# Reshaping a nanobody against a Fusobacterium DUF1877 protein

Our target is a DUF1877 domain-containing protein from Fusobacterium: MGMLAQYMAVDNKILNKMLEMDNEKIIDEIEELSEDEKCDICDIDKMWDGLHFLLTGKSAARVIKDSKLSEAVVGTAVFDTEDENEVFLAYIKADELPAIVNALENIEIKDMIKKYSMDDFKQSQIYPNIWKKEDEADIYDELTFCFEGMLDFYKKCCKKNMNIVISIY

Our starting nanobody, numbered sequentially along its chain: QVQLVESGGGLVRPGGSLRLSCAASGSISSFLALGWYRQAPGKQRELVARIYINNYPSYADSVKGRFTISRDNAKNAVYLQMNSLKPEDTAVYYCNANKGTSGDGEYWGQGTQVTVSS

The two are predicted to dock like this:
């Protein structure tokens, strides 16, 4: 139905292994690690583009040069294989996390919510186009929940010196 | 590095149709999003249609029901079928491709002119 975003904390051993895999095997590894409950996970469901827009004023479908807030949602590098699995796979190395955490910590989510209306989300064609005025309060509650969960997750990863693997599919 | 080249623009009467093509010089199958933007004289560039890596399409309200975006990964191509064209659709149309991370992963075509006139 739609693309769901998952953020998984992985150590260097796991990340280095994934860097040698094609996308199909990376997806298999992510699913296996999830089932074993051995890796911390942050799941923001379909809200990844909405959160990206709330934080940056732009859809994740546009590159934003040197944006730590954009990087928090879509990563700093892609697993750019020749695989045709129609899955977005990206990652963030542990040493990049302090700057991203600092950027996230400086966000006042209540202020960001005041900047945008549901019409702003629609005009920017934010995925998955669920931005109805009658749902505004519920949407903002969910975006706030996703942001707070993401910030907590990133802080934990930074403290543990973990890398983050991002899948959107 | 990927180069994008648009084609299929031209002059058409109101109510007519055009199909824009965007040819990519390399694989675009792993790109988070591909899209079409347009810019009329004196106006800002605006998003017309976007297609995500999972083939989910999105459209500006002004073109919904009239335009269809699609992609063909085997041909490294993106298309915009434009039906029921109006004078307000007159613009230069640009193909855009975005890998999805920050940095140098966004590419633009040179644009193709679409003119809708009696």

Every structure here is a model, so every effect on binding is predicted rather than measured.

## 1. Binder position 103

We begin in CDR3, with alanine in place of Gly103, which only grazes the target's Val63 and Ile64. Introducing it raises predicted affinity, and this variant becomes our working design.

Alanine merely brushes target Thr76, but binder Asp104 now packs against target Val78 and hydrogen-bonds to its backbone, while binder Ser102 lets go of target Glu71. The methyl group may act indirectly, by restricting the loop's shape.

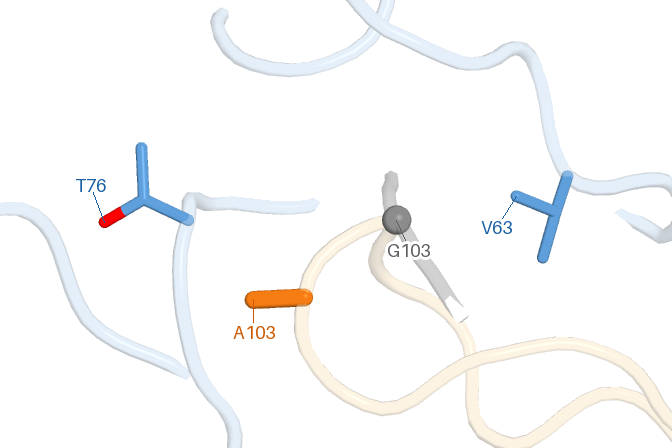
Alanine (orange) in place of Gly103 (gray), with target Val63 and Thr76 (blue). Throughout, dashed lines are the polar contacts of just the one model drawn; the text follows the consensus of the predictions, so the two can differ.

## 2. Binder position 55

Now take glycine in place of Asn55, a CDR2 residue that hydrogen-bonds to target Glu86. Against the working design, the modelled hold is neither firmer nor looser, so asparagine stays. Glycine makes no lasting contact, which suggests that the bond contributes little.

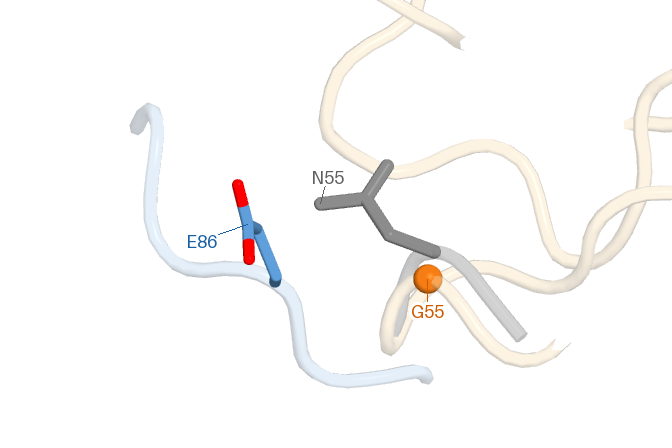
Glycine in place of Asn55, with target Glu86.

## 3. Binder position 32

In CDR1, we have methionine in place of Leu32, which rests on target Ala60 and Phe88. The prediction is that this variant plausibly binds worse, and we keep leucine.

Methionine retains Phe88 but exchanges Ala60 for target Trp48. In CDR3, Ser102 regains target Glu71 and Asp104 loses target Val78. Perhaps the flexible chain fits less snugly than branched leucine.

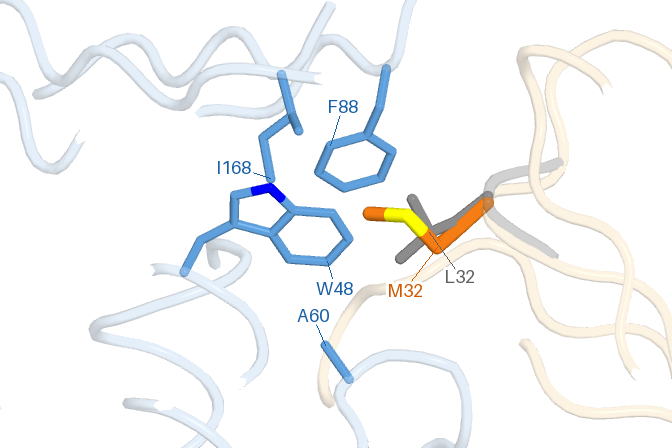
Methionine in place of Leu32, with target Trp48, Ala60 and Phe88.

## 4. Binder position 98

Consider serine in place of Asn98. This CDR3 asparagine hydrogen-bonds to the target backbone at Ala60 and Ala61, and lies against Ala61 and Arg62. Compared with the working design, the variant shows a gain in predicted affinity, and we carry it forward.

Serine keeps the bond to Ala61, and binder Glu106 gains one to the backbone of target Val63. A smaller side chain may let CDR3 settle better against this target loop.

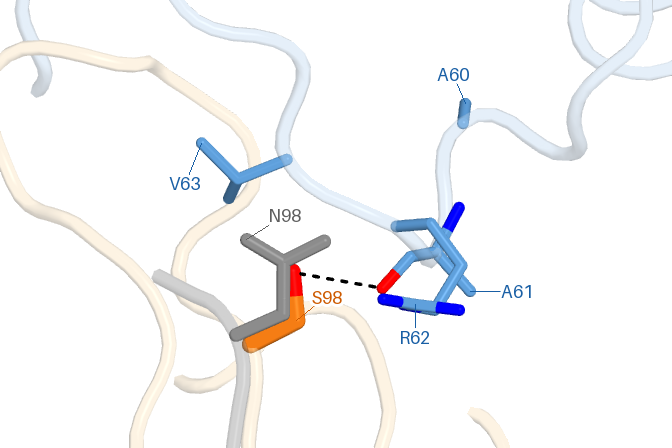
Serine in place of Asn98, with target Ala60 through Val63.

## 5. Binder position 27

Next is asparagine in place of Ser27, a CDR1 residue with no consistent target contact. There is reason to expect neither stronger nor weaker binding, so serine remains. Asparagine hydrogen-bonds to the backbone of target Glu82, while binder Ile53 loses target Met3. A peripheral bond, competing with water, may be worth little.

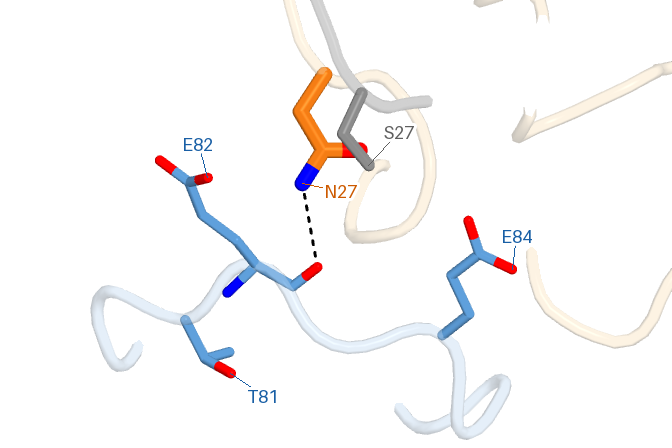
Asparagine in place of Ser27, with target Thr81, Glu82 and Glu84.

## 6. Binder position 54

What about leucine in place of Asn54, which sits in CDR2 against target Met3? The substitution is a predicted loss for binding, and we set it aside.

Yet leucine keeps Met3 and adds target Tyr169, and binder Tyr56 reaches Met3 too. These contacts do not explain the loss.

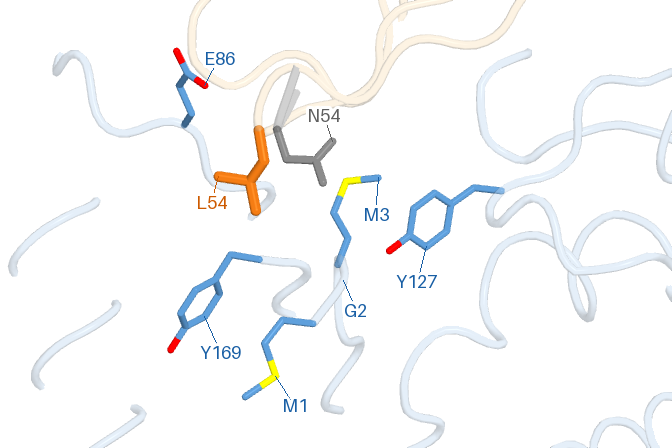
Leucine in place of Asn54, with target Met3 and Tyr169.

## 7. Binder position 52

Staying in CDR2, we put isoleucine in place of Tyr52. The tyrosine lies against target Met3, Trp48 and Tyr127, and hydrogen-bonds to target Asp49 and the Gln125 backbone. Introducing isoleucine leaves computed affinity about the same, and the working design stands.

Isoleucine retains only Met3 and Trp48, and a few contacts elsewhere lapse. Binder Ile53, however, gains target Trp48 and Ile168, so new hydrophobic packing may compensate.

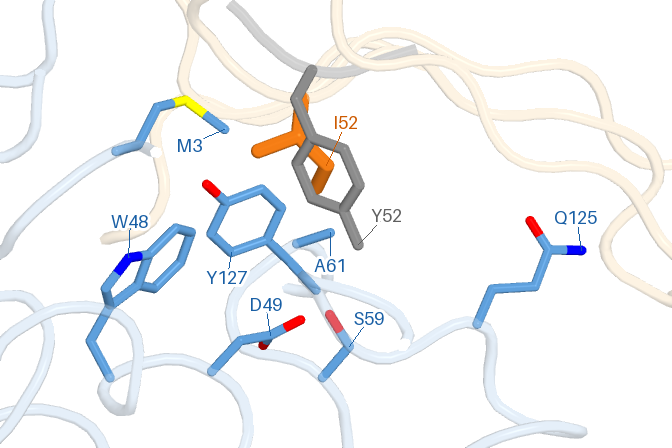
Isoleucine in place of Tyr52, with target Met3, Trp48, Asp49, Gln125 and Tyr127.

## 8. Binder position 32

We return to CDR1 for valine in place of Leu32, which currently touches target Trp48, Ala60 and Phe88. Judged against the working design, the predicted hold is far looser, so leucine stays.

This variant cannot be placed reliably on the target, leaving no contacts to interpret. Valine may be too short to reach the aromatic patch.

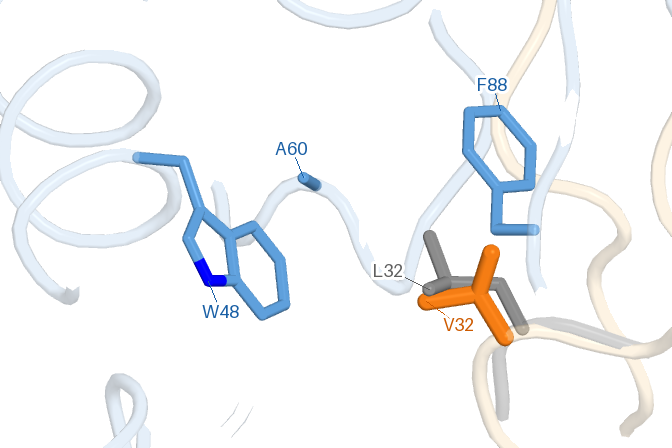
Valine in place of Leu32, with target Trp48, Ala60 and Phe88.

## 9. Binder position 53

Here is glutamine in place of Ile53, a CDR2 residue lying against target Met3, Glu86, Val87 and Phe88. As modelled, this variant plausibly binds far worse, and we retain isoleucine.

Glutamine keeps those neighbours and even hydrogen-bonds to the backbone of Val87 and Phe88. But binder Thr101 loses target Thr76 and Ala77, and binder Glu106 loses its bond to target Val63. Burying a polar amide may cost more than its bonds repay.

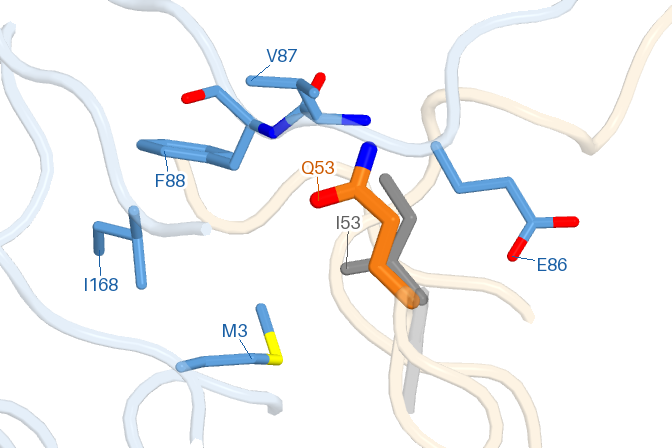
Glutamine in place of Ile53, with target Met3, Glu86, Val87 and Phe88.

## 10. Binder position 52

Now consider tryptophan in place of Tyr52. Recall that this tyrosine touches target Met3, Trp48 and Tyr127 and bonds to target Asp49 and Gln125. Relative to the working design, the variant gains predicted affinity, and we adopt it.

Tryptophan keeps that packing and extends it to target Asp49 and Ala61, although the hydrogen bonds vanish and binder Leu32 loses target Trp48. Since isoleucine is also tolerated, nonpolar coverage probably matters more here than the hydroxyl.

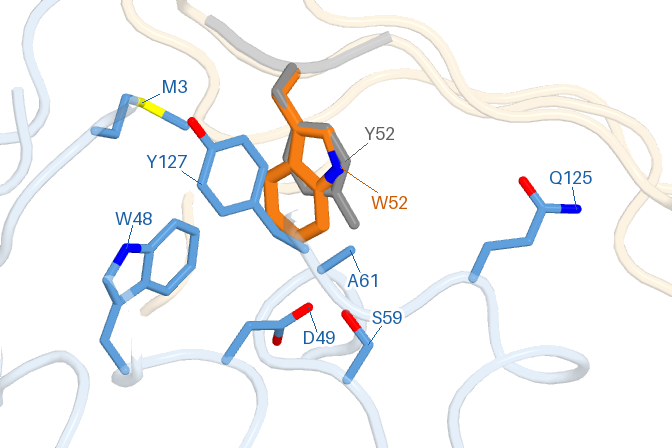
Tryptophan in place of Tyr52, with target Met3, Trp48, Asp49, Ala61 and Tyr127.

## 11. Binder position 56

Then comes alanine in place of Tyr56, which leans from CDR2 onto target Tyr127 and Pro128 and hydrogen-bonds to the proline's backbone. We can expect binding of about the same strength, and tyrosine remains. Alanine only skims Tyr127, so the ring's contacts appear dispensable.

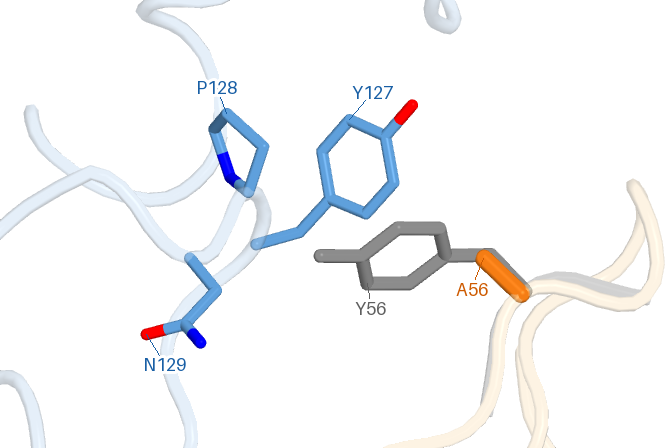
Alanine in place of Tyr56, with target Tyr127, Pro128 and Asn129.

## 12. Binder position 98

Back in CDR3, take tryptophan in place of Ser98, which touches target Ala61 and bonds to its backbone. This is a large predicted loss, so we keep serine.

Tryptophan spreads over target Ala61, Arg62 and Val63 and bonds to the Ala60 backbone, while binder Glu106 loses its bond to Val63. Bulk probably crowds this loop, consistent with serine outperforming asparagine.

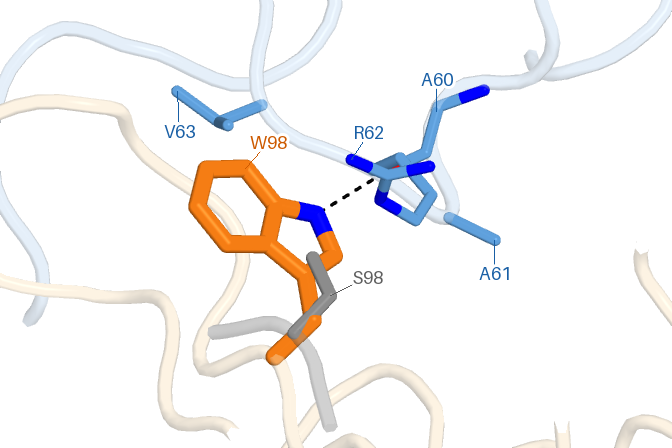
Tryptophan in place of Ser98, with target Ala60 through Val63.

## 13. Binder position 101

Further along CDR3, we have phenylalanine in place of Thr101, which nestles against target Val74, Gly75, Thr76 and Ala77. Introducing it sharply lowers predicted affinity, and threonine stays.

The ring touches only target Val78, and binder Asp104 loses its hold on that residue. The site seems too tight for phenylalanine.

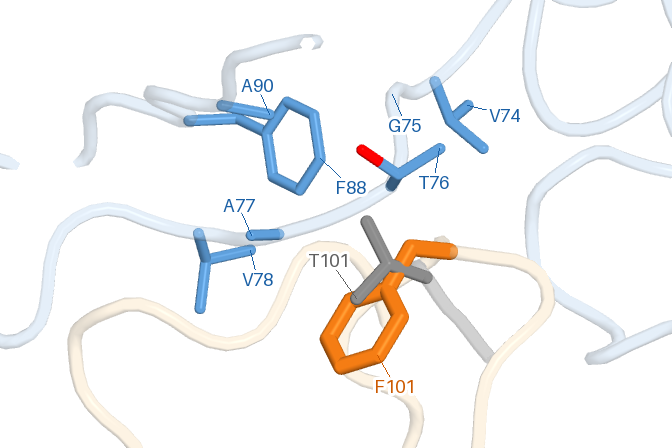
Phenylalanine in place of Thr101, with target Val74 through Val78.

## 14. Binder position 30

In CDR1, consider proline in place of Ser30, which touches target Thr81 and hydrogen-bonds to its backbone. The modelled hold roughly matches the working design's, so we retain serine. Proline has no stable contact, suggesting that this attachment matters little.

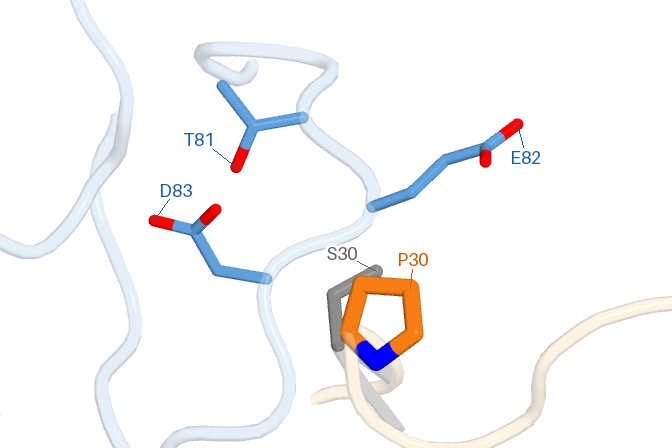
Proline in place of Ser30, with target Thr81, Glu82 and Asp83.

## 15. Binder position 59

In CDR2, we put threonine in place of Tyr59, whose backbone hydrogen-bonds to target Gln125. By prediction, the variant plausibly binds about as well, and tyrosine stays. The bond persists, presumably because it needs only the main chain.

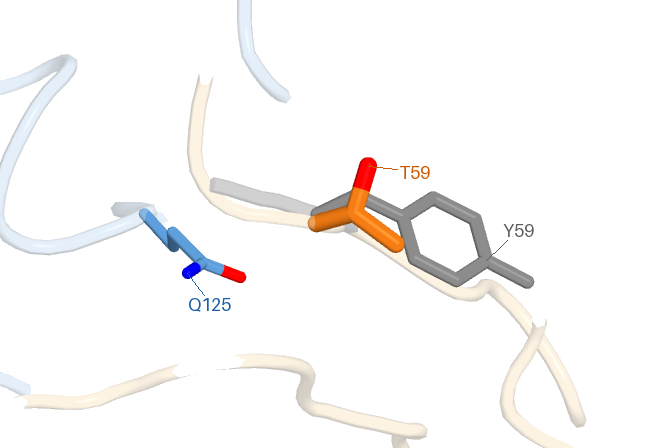
Threonine in place of Tyr59, with target Gln125.

## What the predictions favor

Our best design combines Trp52, Ser98 and Ala103, and is predicted to bind far better than the start: QVQLVESGGGLVRPGGSLRLSCAASGSISSFLALGWYRQAPGKQRELVARIWINNYPSYADSVKGRFTISRDNAKNAVYLQMNSLKPEDTAVYYCNASKGTSADGEYWGQGTQVTVSS

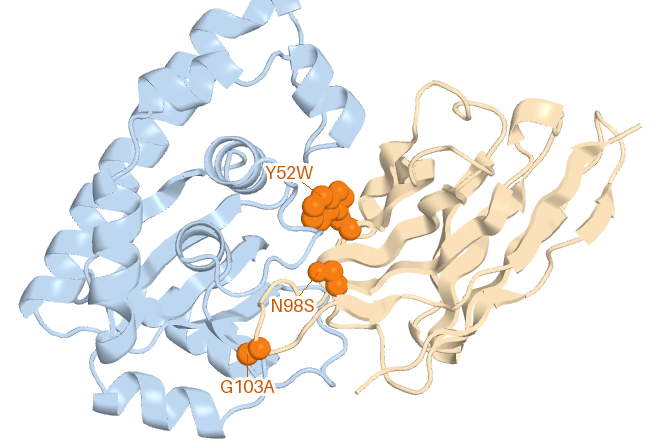
The final complex, with the target pale blue, the binder pale orange and the substituted side chains as orange spheres.

So what does this target want? The predictions favor hydrophobic side chains facing its Met3, Trp48 and Phe88: leucine at binder position 32, tryptophan at 52 and isoleucine at 53. In CDR3 they favor compact residues, with serine at 98, threonine at 101 and alanine at 103, an arrangement in which binder Asp104 and Glu106 reach the target backbone. Binder positions 27, 30, 55, 56 and 59 each tolerate the substitution tried.

The predictions argue against valine or methionine at 32, glutamine at 53, leucine at 54, and large aromatic rings at 98 or 101, even where these bring new contacts.